# Tuning a nanobody against XisI

The target was XisI, a bacterial protein, and the binder was a 115-residue nanobody. The site was a largely helical surface, with one stretch of the target lying against the binder's CDR2 and another running past CDR1 and CDR3. Every structure here, and every gain, loss or tie, is a computational estimate rather than a measurement.

Target sequence, possibly one domain of the protein: MPNVVICNTSPLQYLYQLGYLELLLHFYQQVRIAPAVIRELLAHHAQRYPVCDGMEIQELYDTEHDHYQVLLLGWEDLHRVYQCLLHIDVKDGKIRIQEDRTESGVANELVALGVPKYDIVLAFHAPYKRPYTGFAAESS

Starting nanobody: QVQLVESGGALVQPGGSLRLSCAASGFTISDFPLRWYRQAPGKEREWVAGMIKDGSLTSYEDSVKGRFTISRDDARNTVYLQMNSLKPEDTAVYYCNVIDGKEYWGQGTQVTVSS

Modelled complex:
């Protein structure tokens, strides 16, 4: 489990005295835990994706900017294969699923692993469809 | 008809153990991600543990990690929560949940940890 990283020390001591520290730690744990869960879930799918000769899976995890991808690339006979299988961003407190080519659907797996449903945006849907998905809708 | 029935809740002393069961009917539990939630008096329902559909990846809320274990018996169509080293703060109604587009919830089972 990733360690809890608390913001600047002086304001946190003040919030603790006012009884708000528990709320701040809860919010921080949700934000900090989600990137670790995302990476673990993507690695799980990357390791289990069946690949033929001439193909490979690449895991691209930018932990600095919270961009997480799994790519399939290679050649199928004379055809270039370059395909994003999974792409998840963490931005503005939301988990944006930009691409999901899994049969199981990673959104529900993230929820099962502790990610709140209201923190997930199915970004592979057009914005006008998102309110009807049961996940978070983003203001356009 | 989809139905989830939790059982196994009891009054136990601190440090004790319980195993909760959640029997499913009307669907196959191995087809869906699974979760346990709990709701203590006066608090919001909180996630406790979860398992992805193939059972190979699990996750736990920090305060129960190392003490609670989610598991599944596909032959009995039942999900379990093994709870060890129970503390008074674990007192809550425990719910199992299945995610399939819509969320399905059981009625809950009461766990009380008190001397």
């Amino acid at each position: 489990m990733p360690n809890v990283v608390i913001c600047n020390t002086s304001p946190l001591q003040y919030l603790y005295q006012l009884g708000y520290l528990e709320l701040l730690l809860h919010f921080y744990q949700q934000v900090r835990i989600a990137p670790a869960v995302i990476r673990e879930l993507l690695a799980h799918h990357a390791q289990r994706y069946p690949v033929c000769d001439g193909m490979e899976i690449q895991e691209l995890y930018d932990t600095e900017h919270d961009h997480y991808q799994v790519l399939l690339l290679g050649w199928e006979d004379l055809h270039r294969v370059y395909q994003c299988l999974l792409h998840i961003d963490v931005k503005d407190g939301k988990i944006r699923i930009q691409e999901d080519r899994t049969e199981s659907g990673v959104a529900n797996e993230l929820v099962a692993l502790g990610v709140p449903k209201y923190d997930i945006v199915l970004a592979f849907h057009a914005p006008y469809k998102r309110p009807y998905t049961g996940f978070a809708a983003e203001s356009s | 008809q989809v139905q989830l029935v939790e059982s196994g809740g009891a009054l136990v002393q601190p440090g004790g153990s319980l195993r909760l069961s959640c029997a499913a009917s009307g669907f196959t539990i191995s087809d869906f991600p699974l979760r346990w939630y709990r709701q203590a008096p006066g608090k919001e329902r909180e996630w406790v543990a979860g398992m992805i559909k193939d059972g190979s990846l699990t996750s736990y809320e920090d305060s129960v990690k190392g003490r609670f274990t989610i598991s599944r018996d596909d032959a009995r169509n039942t999900v379990y929560l093994q709870m060890n080293s129970l503390k008074p703060e674990d007192t809550a109604v425990y719910y199992c949940n299945v995610i399939d587009g819509k969320e399905y919830w059981g009625q809950g089972t009461q766990v009380t940890v008190s001397s």

Numbering is sequential along each chain, not by an antibody scheme. At the start, binder P33, R35 and I99 covered target N108, V111 and A112. Binder I52 and L57 gathered around target L113, D54 hydrogen-bonded to target H44, and framework W47 bonded to the backbone of target A112. This nanobody served as the first lead.

## Design 1: G50W

Computationally, the binder carrying G50W bound far less favorably than the starting design. Binder G50, in CDR2, had only grazed target A112 and L113, and with tryptophan there no reliable pose emerged. A bulky indole probably did not fit where there had been no side chain.

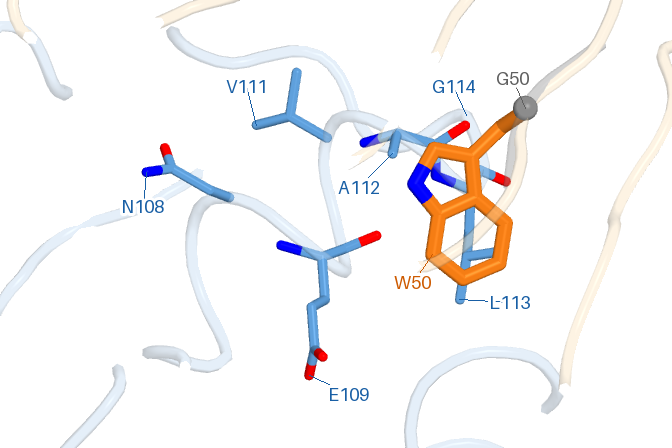
G50W laid onto the earlier pose near target A112 and L113, with the old residue gray, the new one orange and the target's residues blue. Here and below, any dashes link polar atoms that lie close in one sampled model; only those that persist from model to model count as bonds in the text.

## Design 2: R35Y/G50I/G101Y

Following R35Y/G50I/G101Y, the predicted complex was much less stable. Binder R35 had rested on target V111 and A112, while G50 skimmed A112 and L113, and G101 skimmed N108 and K117. The variant could not be placed with confidence. Crowding is plausible with both glycines enlarged, but no single mutation can be blamed.

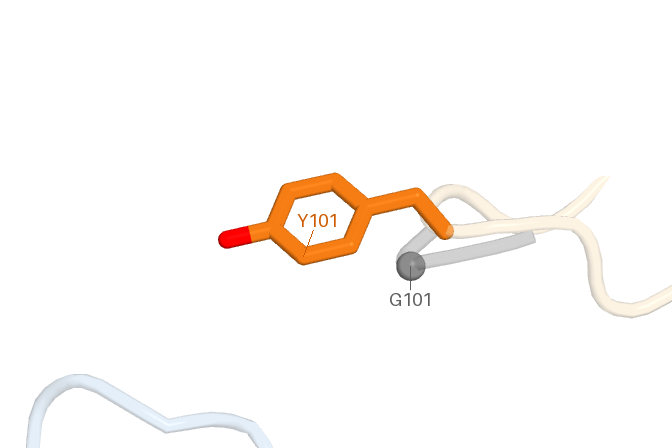
G101Y laid onto the earlier pose, with no target residue near enough to draw.

## Design 3: P33H/I99Y

P33H/I99Y was predicted to benefit binding, and it became the current lead. In CDR1, proline had reached only target N108, whereas histidine also lay against E109 and A112, a partly polar patch that may suit its polar ring. In CDR3, tyrosine added a hydrogen bond to target N108 and kept isoleucine's packing on N108 and V111, though not A112. Binder R35 also let go of V111. Either mutation could have supplied the gain.

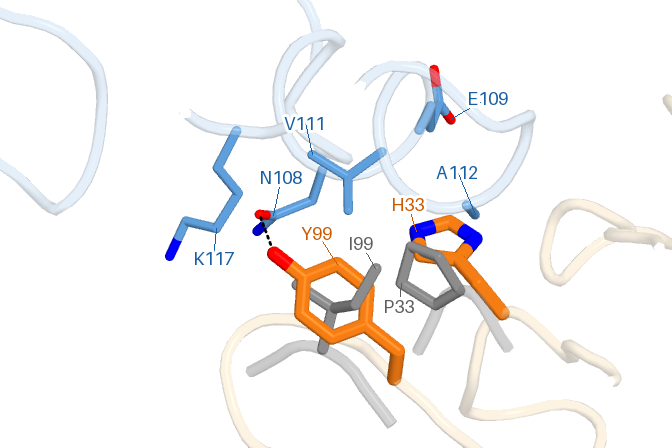
P33H and I99Y beside target N108, E109, V111 and A112.

## Design 4: R35S/Y99L/G101D

The computed binding call for R35S/Y99L/G101D was a gain, so all three mutations were carried forward. Where the long arginine had leaned on target A112, serine hydrogen-bonded to that residue's backbone. Leucine gave up tyrosine's bond to target N108 but still packed on N108 and V111, and the backbone of binder D100 now bonded to N108. Position 101 went from brushing N108 to having no lasting contact. Smaller side chains may have let the binder settle closer, though their contributions were not separated.

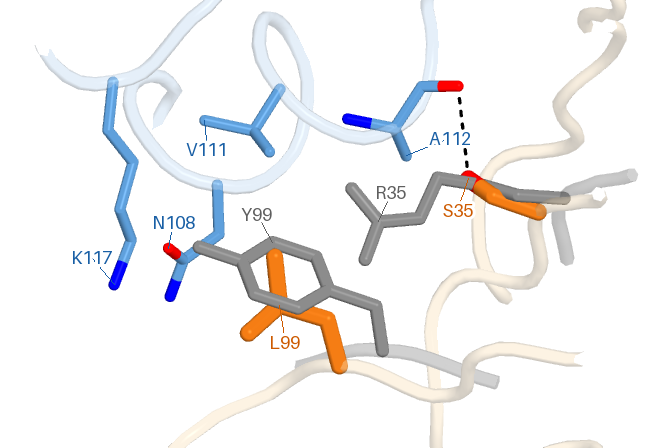
R35S and Y99L with target N108, V111 and A112.

## Design 5: S35E/D54S

In the model, the binder carrying S35E/D54S bound much more weakly than the current lead. Glutamate still touched target A112 but lost the backbone bond, which its carboxylate could not donate as a hydroxyl can. In CDR2, binder D54 had made a hydrogen bond to target H44 and a salt bridge with R48, while serine hardly reached H44. Polar contacts thus vanished at both ends of the site.

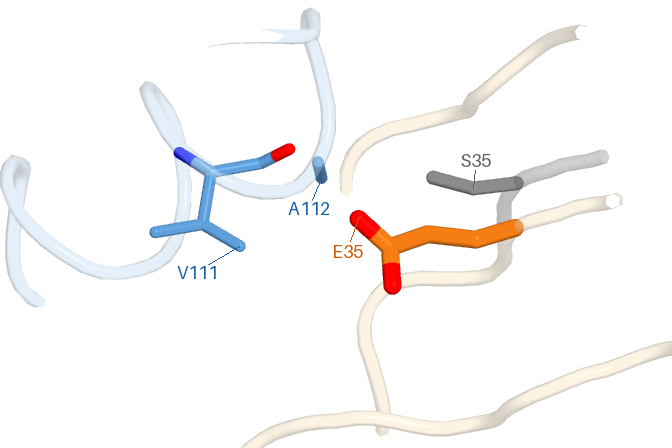
S35E next to target V111 and A112.

## Design 6: S56G

Following S56G, the modelled complex was more stable, and this became the current lead. Binder S56 had hydrogen-bonded to target H44, while glycine made no persistent contact. Neighboring D54 switched to bonding H44 through its backbone, lost its salt bridge with target R48 and sat near the similarly charged E109. These contacts do not explain the gain. Glycine may have eased the CDR2 turn, since it allows backbone angles that other residues resist.

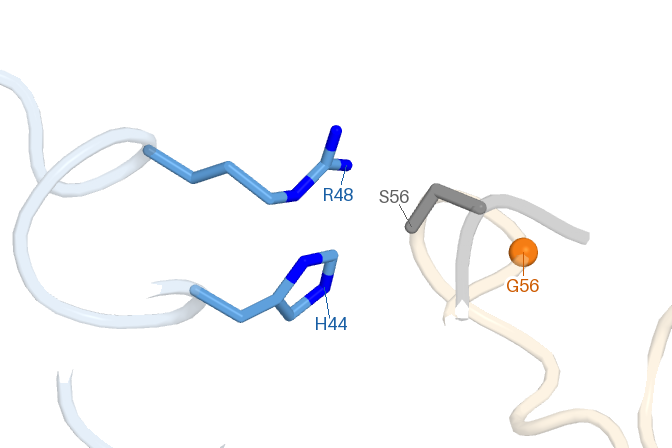
S56G near target H44 and R48.

## Design 7: H33F/S35R

H33F/S35R was predicted to be strongly detrimental to binding. Phenylalanine covered target N108, E109 and A112 as histidine had, but lacked its polar nitrogens. Restoring arginine replaced the backbone bond to target A112 with simple packing. Binder L99 also lost touch with N108, and D54 lost its backbone bond to H44 while regaining the earlier kind. The result fits a preference for serine at 35, without isolating it.

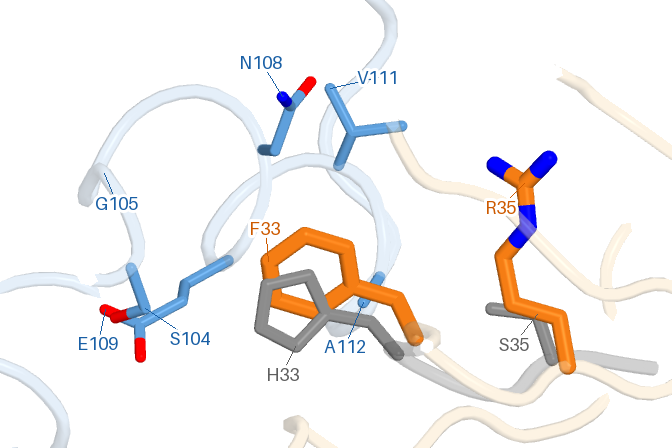
H33F and S35R facing target N108, E109, V111 and A112.

## Design 8: I52V

The predicted call for I52V was essentially no change, and the lead kept isoleucine. Binder I52 packed on target H44, E109 and L113, while the shorter valine retained E109 and L113. The extra reach to H44 appeared dispensable.

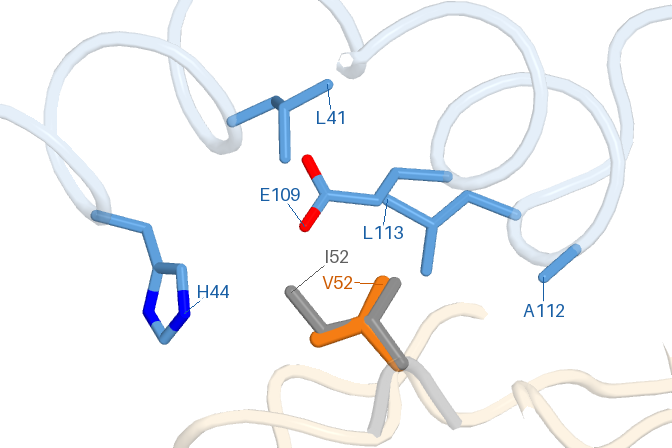
I52V among target H44, E109 and L113.

## Design 9: L34S

Computationally, the binder carrying L34S bound comparably to the current lead, which stayed in place. Leucine and serine alike only brushed target A112, consistent with this CDR1 position facing into the nanobody. Binder D54 traded its backbone bond to target H44 for the earlier kind and L57 slipped off H44, at no evident cost.

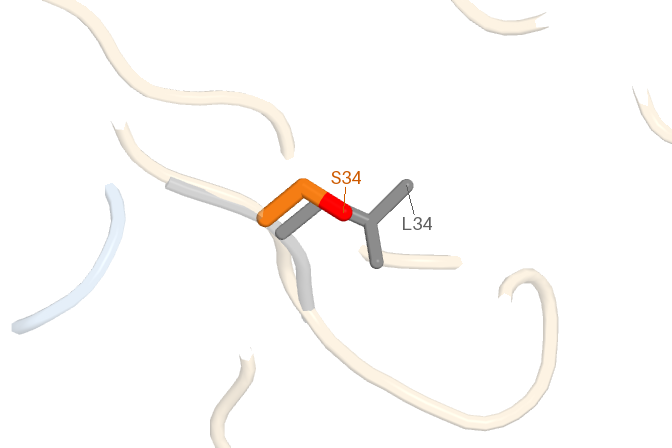
L34S, with no target residue close enough to be shown.

## Design 10: H33F/L34N

Following H33F/L34N, the computed complex was far less stable. Phenylalanine kept histidine's partners and added target S104, while asparagine lost leucine's faint contact with A112. Binder D54 shifted as in design 9. The contacts offer little explanation. Since serine was tolerated at 34, suspicion falls on H33F, though asparagine could have caused trouble of its own.

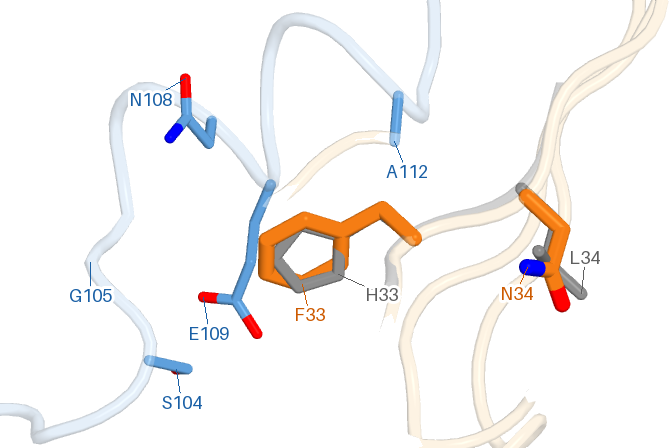
H33F and L34N, with target S104, N108, E109 and A112.

## Design 11: G55Y/L99F

G55Y/L99F was expected to harm binding substantially. Tyrosine packed on target H44 and R48, which glycine had scarcely met. Phenylalanine added target A112 to leucine's contacts, and binder D100 gained a hydrogen bond to N108. Yet the S35 bond to A112 and the D54 backbone bond to H44 both disappeared. The rings may have added surface while disturbing the close fit nearby.

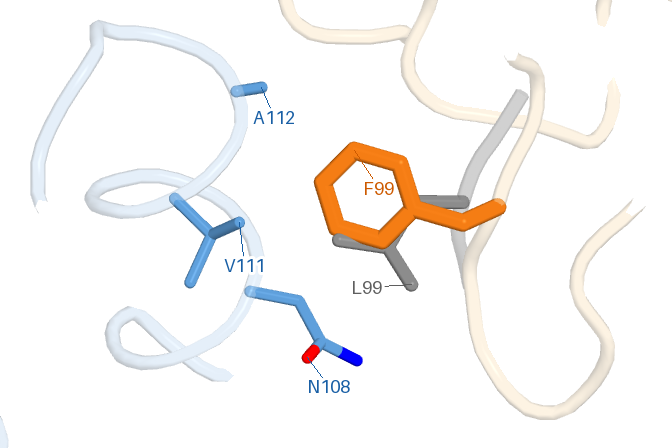
L99F against target N108, V111 and A112.

## Design 12: H33Y/L99Q/D100T

The modelled call for H33Y/L99Q/D100T was a large loss. Tyrosine kept histidine's packing and bonded to the backbone of target S104. However, glutamine only grazed target V111 and K117, and threonine lost D100's backbone bond to N108. The pose shifted, and binder D54 lost its backbone bond to H44. A polar amide probably substituted poorly for leucine against V111, though all three mutations remain suspects.

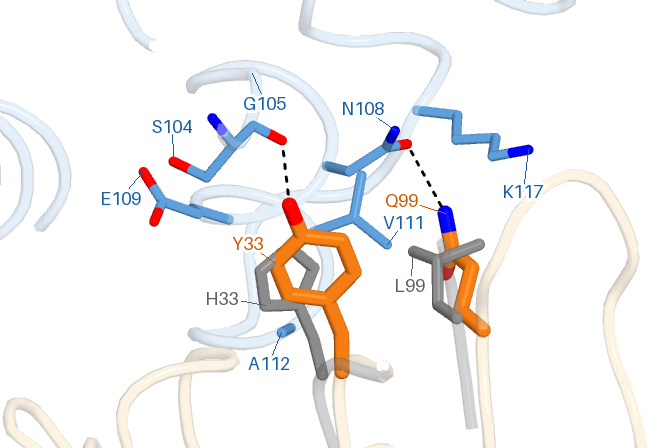
H33Y and L99Q near target S104, N108, V111 and K117.

## Design 13: G50W

Computationally, G50W on the current lead bound far less favorably than the lead itself. Glycine's light contact with target A112 and L113 again gave way to a complex with no dependable pose. The intervening mutations had apparently opened no room for tryptophan.

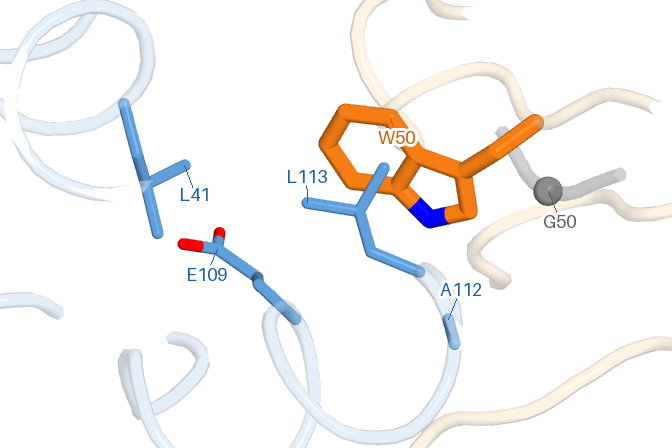
G50W with target L41, E109, A112 and L113.

## Design 14: L34F/G55N

Following L34F/G55N, the predicted complex was less stable. Binder L34 had brushed target A112 and G55 had brushed H44 and R48, but neither replacement held a contact. Binder D54 also lost its backbone bond to H44, as it had alongside G55Y. The turn may need glycine at 55, although a larger residue at 34 could also have mattered.

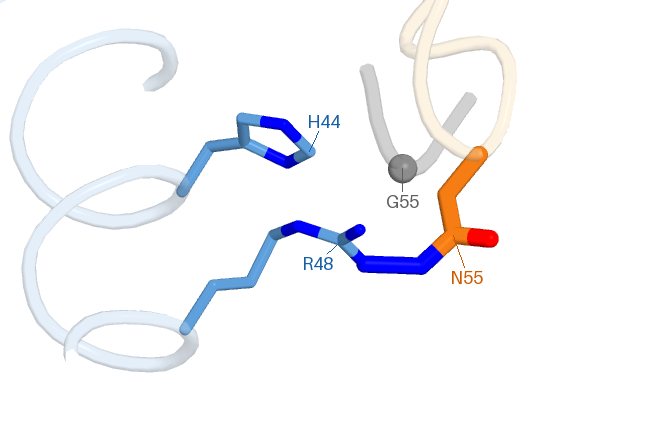
G55N near target H44 and R48.

## Design 15: S35Y/K53I/D100S

S35Y/K53I/D100S was predicted to be highly detrimental, and no trustworthy pose was found. In the lead, binder S35 bonded to the backbone of target A112, D100 bonded to N108, and K53 just reached S104. Tyrosine may have been too bulky at 35, as in design 2, but it was never tested alone.

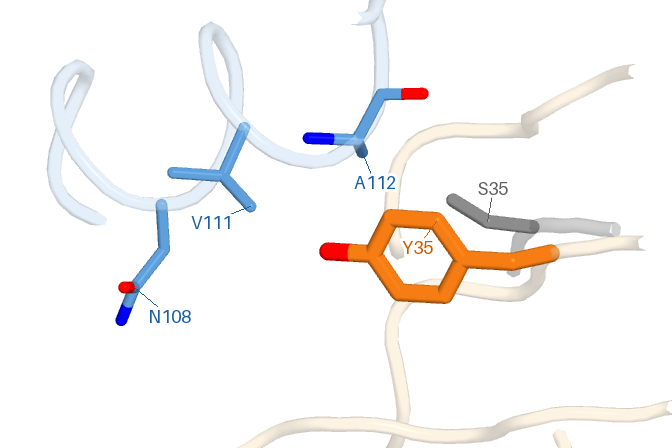
S35Y beside target N108, V111 and A112.

## What XisI wants from a binder

The best design overall was design 6, carrying P33H/R35S/S56G/I99L/G101D. It had a confidently modelled interface and was predicted to bind far better than the start.

Final sequence: QVQLVESGGALVQPGGSLRLSCAASGFTISDFHLSWYRQAPGKEREWVAGMIKDGGLTSYEDSVKGRFTISRDDARNTVYLQMNSLKPEDTAVYYCNVLDDKEYWGQGTQVTVSS

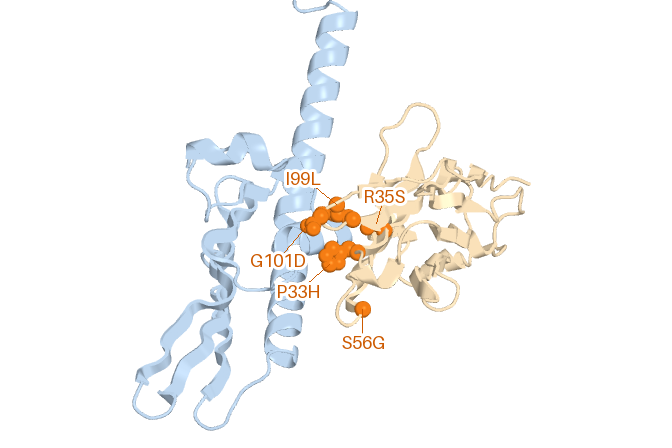
The final complex, with the target pale blue, the binder pale orange and the side chains changed from the start as orange spheres.

The predictions favor a close fit along the target helix from N108 to L113. On the binder, that means histidine at 33 over N108, E109 and A112, a small hydrogen-bond donor at 35 for the A112 backbone, and leucine at 99 against N108 and V111, with the D100 backbone bonding to N108. These preferences came from combined mutations, so each is tentative.

Around target L113, the models favor hydrophobic cover from binder W47, L57 and either isoleucine or valine at 52, although W47 and L57 were never varied. Near target H44, they favor glycine at binder position 56 and, less certainly, G55 and D54. The salt bridge to target R48 was not essential.

The clearest thing to avoid is bulk at binder position 50. Long or aromatic side chains at 35, phenylalanine or tyrosine at 33, and glutamine or phenylalanine at 99 also appeared in designs predicted to bind much worse. Extra contacts alone did not make a better design against this surface.